The target was a DUF2442 domain-containing protein.

Target sequence: MSTLRIEQSEARAQHVKVTADTLTVDLTDGRTISVPLAWFPRLLHGSVSERSNWRFIARGEGIHWTNLDEDISVEGLLHGQQSRESHASLERWLKNRQRKKSSHDKTPNRGLQPTLCTQKTRARRG

Starting minibinder: DPKNEPSVRIEKTKDDIITRFYRGKKPMVTITIKKSAPGVEEMILNMFLAGKTFTIDIRELLQ

Predicted structure:
Amino acid sequence: MSTLRIEQSEARAQHVKVTADTLTVDLTDGRTISVPLAWFPRLLHGSVSERSNWRFIARGEGIHWTNLDEDISVEGLLHGQQSRESHASLERWLKNRQRKKSSHDKTPNRGLQPTLCTQKTRARRG
Amino acid sequence: DPKNEPSVRIEKTKDDIITRFYRGKKPMVTITIKKSAPGVEEMILNMFLAGKTFTIDIRELLQ
Repeated sequence: MSTLRIEQSEARAQHVKVTADTLTVDLTDGRTISVPLAWFPRLLHGSVSERSNWRFIARGEGIHWTNLDEDISVEGLLHGQQSRESHASLERWLKNRQRKKSSHDKTPNRGLQPTLCTQKTRARRG
Repeated sequence: DPKNEPSVRIEKTKDDIITRFYRGKKPMVTITIKKSAPGVEEMILNMFLAGKTFTIDIRELLQ
């Protein structure tokens, strides 16, 4: 039995470019991949600044956008994978963005442990 | 529906092999491969698009 196998290429990202409609990634093995930006809704909704604020993770096996909290893997791009984020998750993220854009302050969360206050369970009658 | 059928076109230039994946007439994924890249003579591309798997043997495209 032969144990010699050609290791599959471990292509890594070495350059990333995001435009208004395209994500382009250059790989260390000489390939360049371009996909529609709409495959990654968080990038699509991001500002130019946020789209540019990325870094490599896992030595270029993935790309992380800090402010958008989006990770994209090179292997995923090569297999045509789009974002798998649910509609509900994306809507929640979009709502949080709107709230953050209205506020400059840290939350006044002073390390409070949940107090044993009696949470009124509800009852806001309109 | 032929308007959404997945397909691939392959273009060869002096230095590159360009694989363009479509749904109907809309370009979706483009993979450009330098002919001089290390390992290109053993490269096989697999792409899954719209329920279809495309396998492209890059070795056969080198000239």

All structures here were computed, and every verdict on binding came from assessing a predicted interface, not from a measurement.

The first variant, P38S, replaced a binder loop proline that grazed target D29. The modelled interaction became much weaker, and the starting design remained the current lead. The variant could not be placed reliably on the target. Since the original contact was so light, proline may have mattered more for stiffening the loop.

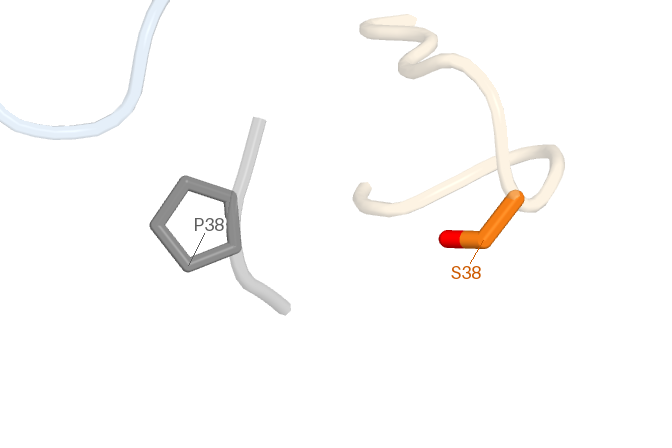
P38S laid onto the earlier pose, with the old side chain gray and the new one orange; target residues, blue in close-ups, are too distant to appear here. Each close-up shows one of several predicted models, with close polar atoms joined by dashes; some don't hold up in repeat predictions, and the text doesn't count them.

A37E+E42H+L45V altered three binder residues: loop A37 brushed target D29 and G30, loop E42 had no consistent partner, and L45 in strand 4 skimmed target R31. The result was a large predicted loss. No dependable pose emerged. A glutamate near target D29 could have caused charge repulsion, but its effect could not be separated from the others.

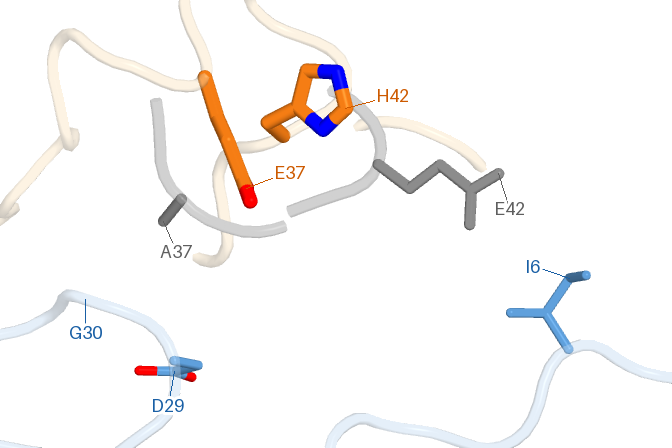
E42H and A37E laid onto the earlier pose, with target I6, D29 and G30.

T32S removed a methyl group in binder strand 3, where the backbone was hydrogen-bonded to that of the target's own T32. It was predicted to strengthen binding and became the current lead. Serine kept the same bond, which does not involve the side chain, so the contacts did not explain the gain.

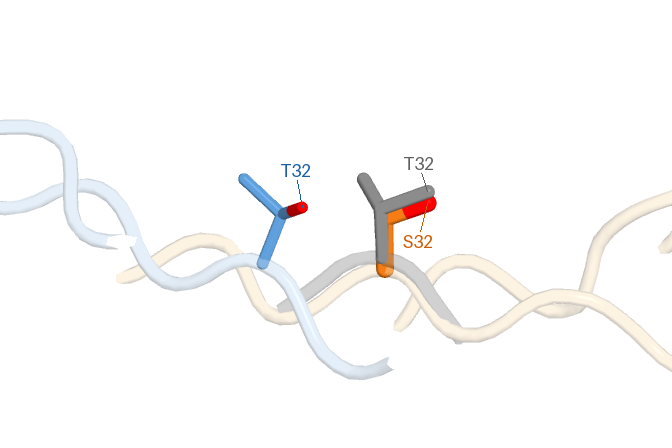
Binder mutation T32S beside target T32.

V29F put an aromatic ring in place of a strand 3 valine that nestled against target I33, V35 and W39. Predicted binding fell sharply, and the mutation was dropped. The binder's placement became uncertain. Although phenylalanine is hydrophobic too, it was probably too bulky for a patch that accommodated compact valine.

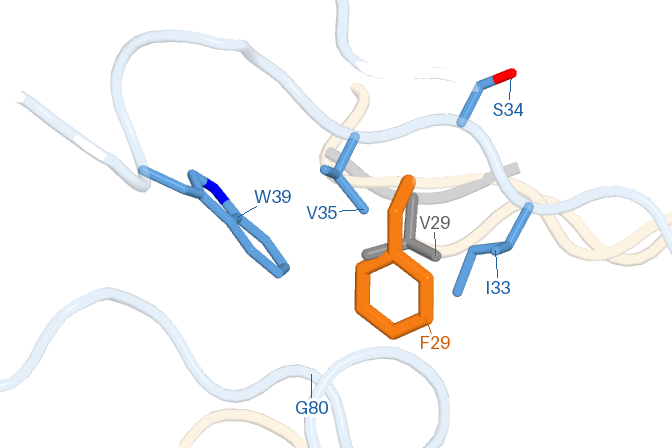
V29F with target I33, S34, V35, W39 and G80.

In M28R+E42K+L45D, the binder's strand 3 methionine had rested on target W39, while E42 now lay at the fringe of target L4, R5 and E7, and L45 at that of target R31. The modelled interaction was far weaker than the current lead's, with no credible pose. Swapping two hydrophobic strand residues for charged ones may have damaged both interface and fold, though no single mutation could be blamed.

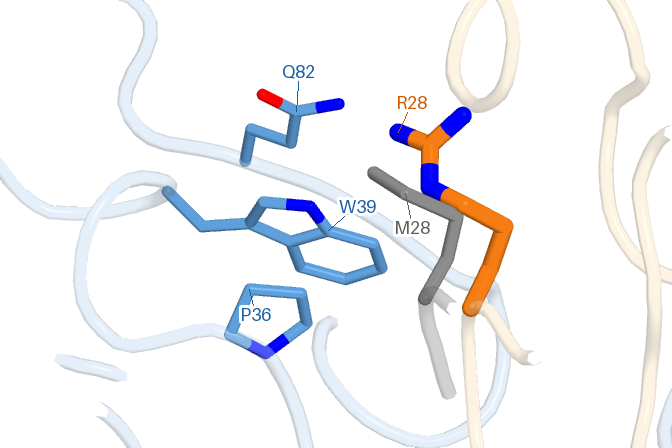
M28R with target P36, W39 and Q82.

I33D changed the binder's strand 3 isoleucine that leaned against target R31. A large predicted loss followed, and the complex had no well-defined arrangement. Aspartate might seem a natural partner for arginine, but arginine also offers a hydrocarbon stem, which a nonpolar residue probably suited better. Aspartate also tends to destabilize strands.

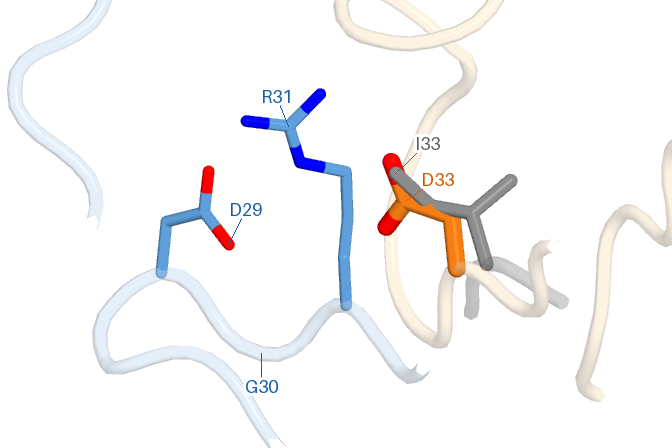
Binder mutation I33D with target D29, G30 and R31.

V29Y tested tyrosine at the binder valine seated against target I33, V35 and W39. It was predicted to weaken binding greatly. As with phenylalanine, no reliable pose was found, suggesting that a large ring did not fit, with or without a hydroxyl.

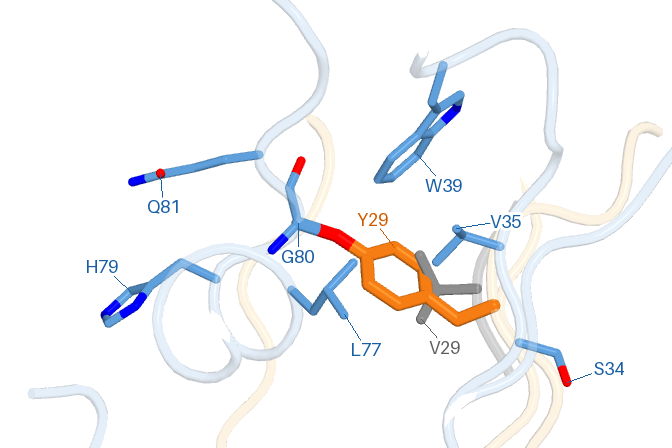
V29Y with target S34, V35, W39, L77, H79, G80 and Q81.

A37L enlarged the binder loop alanine that lightly touched target D29 and G30. The modelled interaction got weaker, so alanine stayed. The variant's position on the target was uncertain. Both variants with a larger residue here had lost ground, consistent with limited room beside this polar stretch of the target.

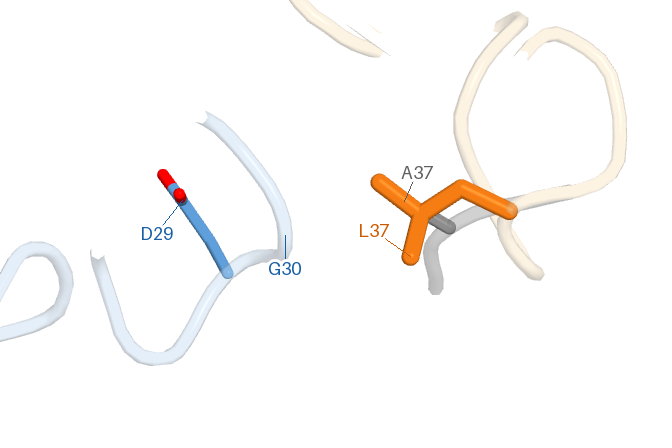
A37L with target D29 and G30.

S32T+I33V+F48N restored the binder's original threonine at the backbone pairing with target T32, shortened the isoleucine lying against target R31, and replaced a strand 4 phenylalanine whose backbone bonded to that of target H79. This brought a large predicted gain, and all three mutations entered the current lead. Both backbone pairings persisted, and valine still met target R31, so the contacts offered no clear cause. Because serine had earlier outperformed threonine, I33V, F48N or the combination seemed a likelier source than the reversion alone.

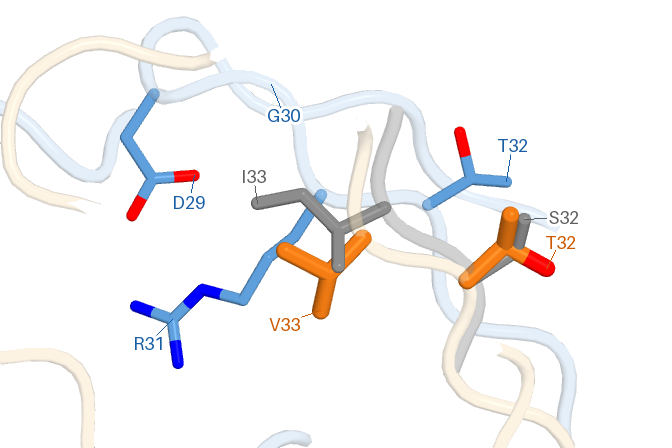
Binder mutations S32T and I33V with target D29, G30, R31 and T32.

T30I+P38K+M47F involved binder T30, paired through its backbone with target S34; P38, now without a regular contact; and M47 in strand 4, which lay against target H79 and G80. Binding was predicted to be much weaker, and the set was discarded. No trustworthy pose remained. A rigid ring may have fitted worse than flexible methionine, though losing the loop proline had already proved costly in P38S.

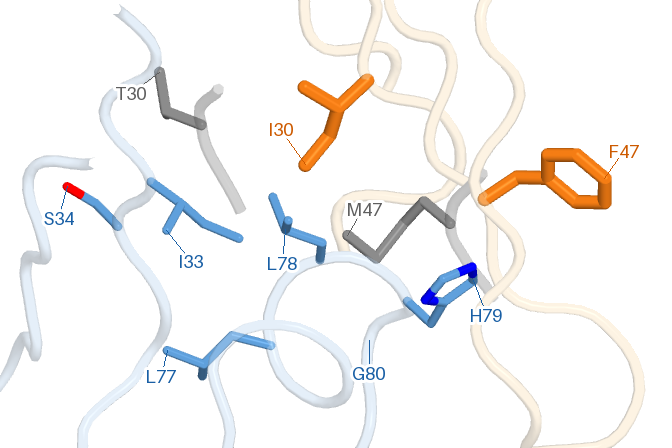
M47F and T30I laid onto the earlier pose, with target I33, S34, L77, L78, H79 and G80.

L45F exchanged the strand 4 leucine that only just reached target R31. The outcome was a predicted loss. Phenylalanine made fuller contact with that arginine, and binder M28 gained contact with target W39, but binder M47 left target G80 and binder N48 lost its backbone bond to target H79. Accommodating the ring apparently loosened the strand farther along.

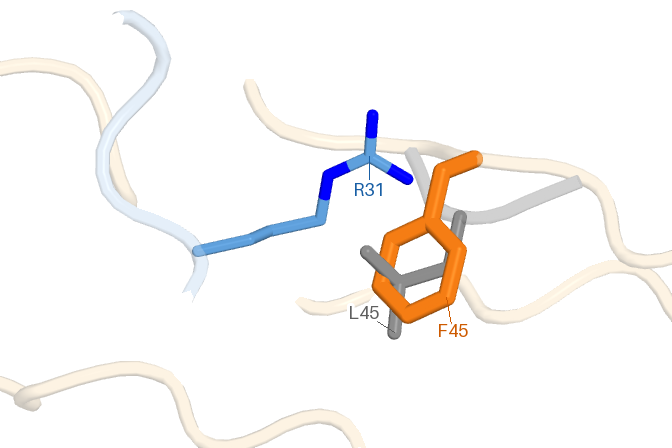
L45F beside target R31, with the old binder laid onto the new pose.

L49G removed a strand 4 side chain that sat against target W39. The modelled interaction weakened drastically, leaving no convincing pose. Glycine offers tryptophan little nonpolar surface and makes a strand more flexible, and either effect could have contributed.

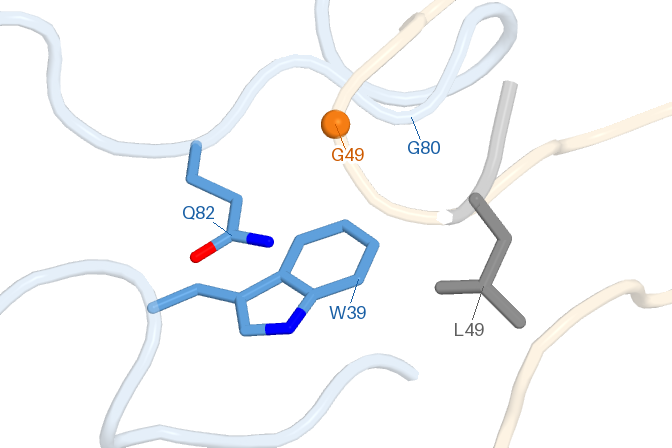
L49G laid onto the earlier pose, with target W39, G80 and Q82.

G39N added a side chain at a binder loop position with no lasting target contact. Predicted binding got stronger, and the mutation was carried into the current lead. Asparagine found no stable partner either, so any benefit was presumably indirect, perhaps through the shape of the loop.

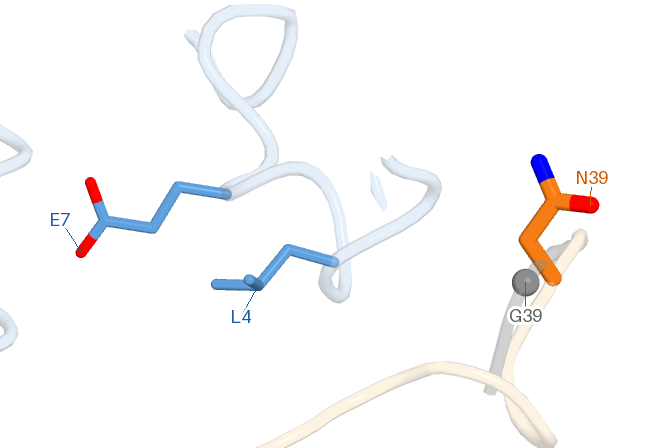
G39N with target L4 and E7.

N46P replaced a strand 4 asparagine in glancing contact with target L78 and H79. The predicted loss was large, although proline retained those light contacts. The likely problem lay in the backbone: proline lacks an amide hydrogen and could have distorted the strand that carried binder M47, N48 and L49.

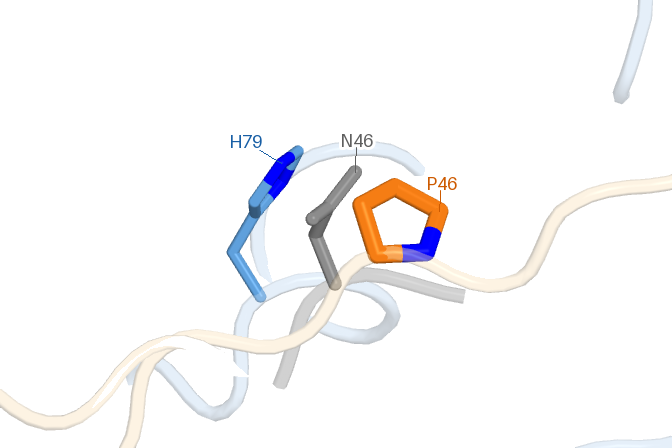
N46P beside target H79.

M43W substituted tryptophan for a binder loop methionine lying across target D29 and R31. It was predicted to weaken binding, and methionine was retained. Tryptophan touched the same residues, but the backbone hydrogen bond between binder K34 and target G30 disappeared. The bulkier group may have pried that end of strand 3 away.

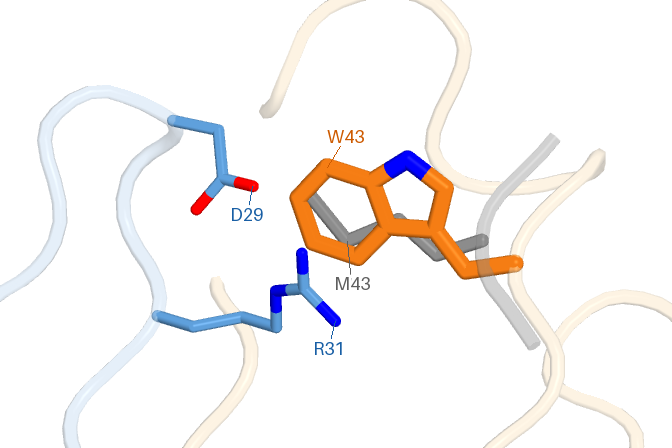
M43W with target D29 and R31.

I44V+M47I+D57N changed binder I44, which pressed against target R5; M47, which met target L78, H79 and G80; and D57 in strand 5, which formed a salt bridge with target R5. The modelled interaction became far weaker than the current lead's. The binder adopted a different pose, in which none of the new residues held a consistent contact. Shorter reach and the missing negative charge plausibly contributed, but their shares were unknown.

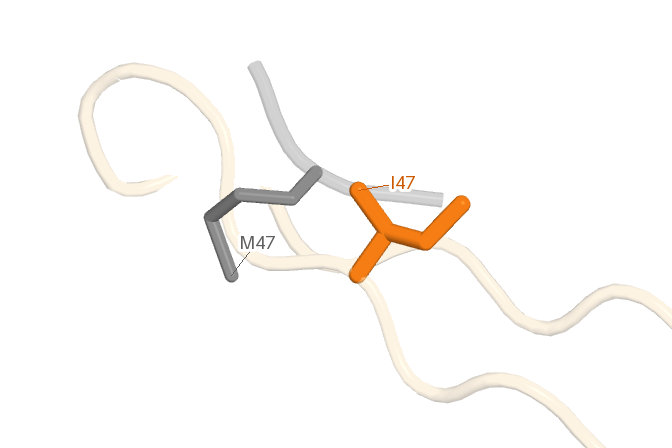
M47I, with the old binder laid onto the new pose and no target residue near enough to draw.

The best design overall was the lead established by G39N. It differed from the start by I33V+G39N+F48N, had a confidently modelled interface, and was predicted to bind much more strongly.

Final sequence: DPKNEPSVRIEKTKDDIITRFYRGKKPMVTITVKKSAPNVEEMILNMNLAGKTFTIDIRELLQ

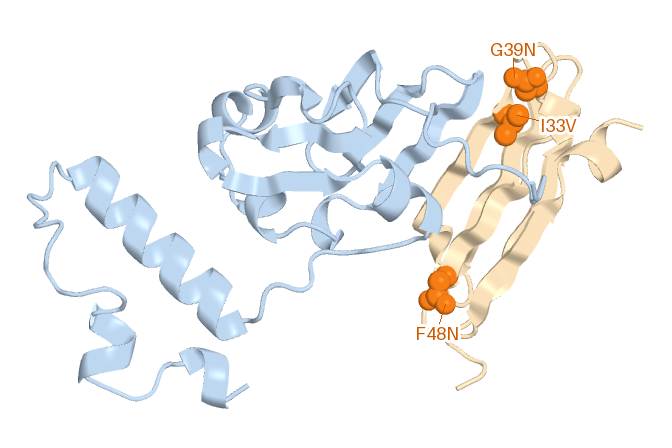
The final complex, with the target pale blue, the binder pale orange, and side chains that differ from the start as orange spheres.

The predictions favored a binder whose strand 3 paired with the target's strand, joining the backbones of binder T30, T32 and K34 to target S34, T32 and G30. Compact hydrophobic side chains accompanied that pairing: binder V29 against target I33, V35 and W39, binder I31 against target I33, and binder V33 against target R31. Flexible methionines suited binder positions 43, beside target D29 and R31, and 47, beside target L78 to G80. Binder L49 covered target W39, the backbone of binder N48 bonded to target H79, and the binder's nonpolar I44 and acidic D57 met target R5, although positions 44, 47, 48 and 57 were never varied alone.

In the binder loop, the predictions preferred a small residue at 37, proline at 38 and asparagine at 39. They disfavored aromatic rings at binder positions 29, 43 and 45, aspartate at 33, proline at 46 and glycine at 49, and argued against adding side-chain bulk at the expense of backbone hydrogen bonds to the target.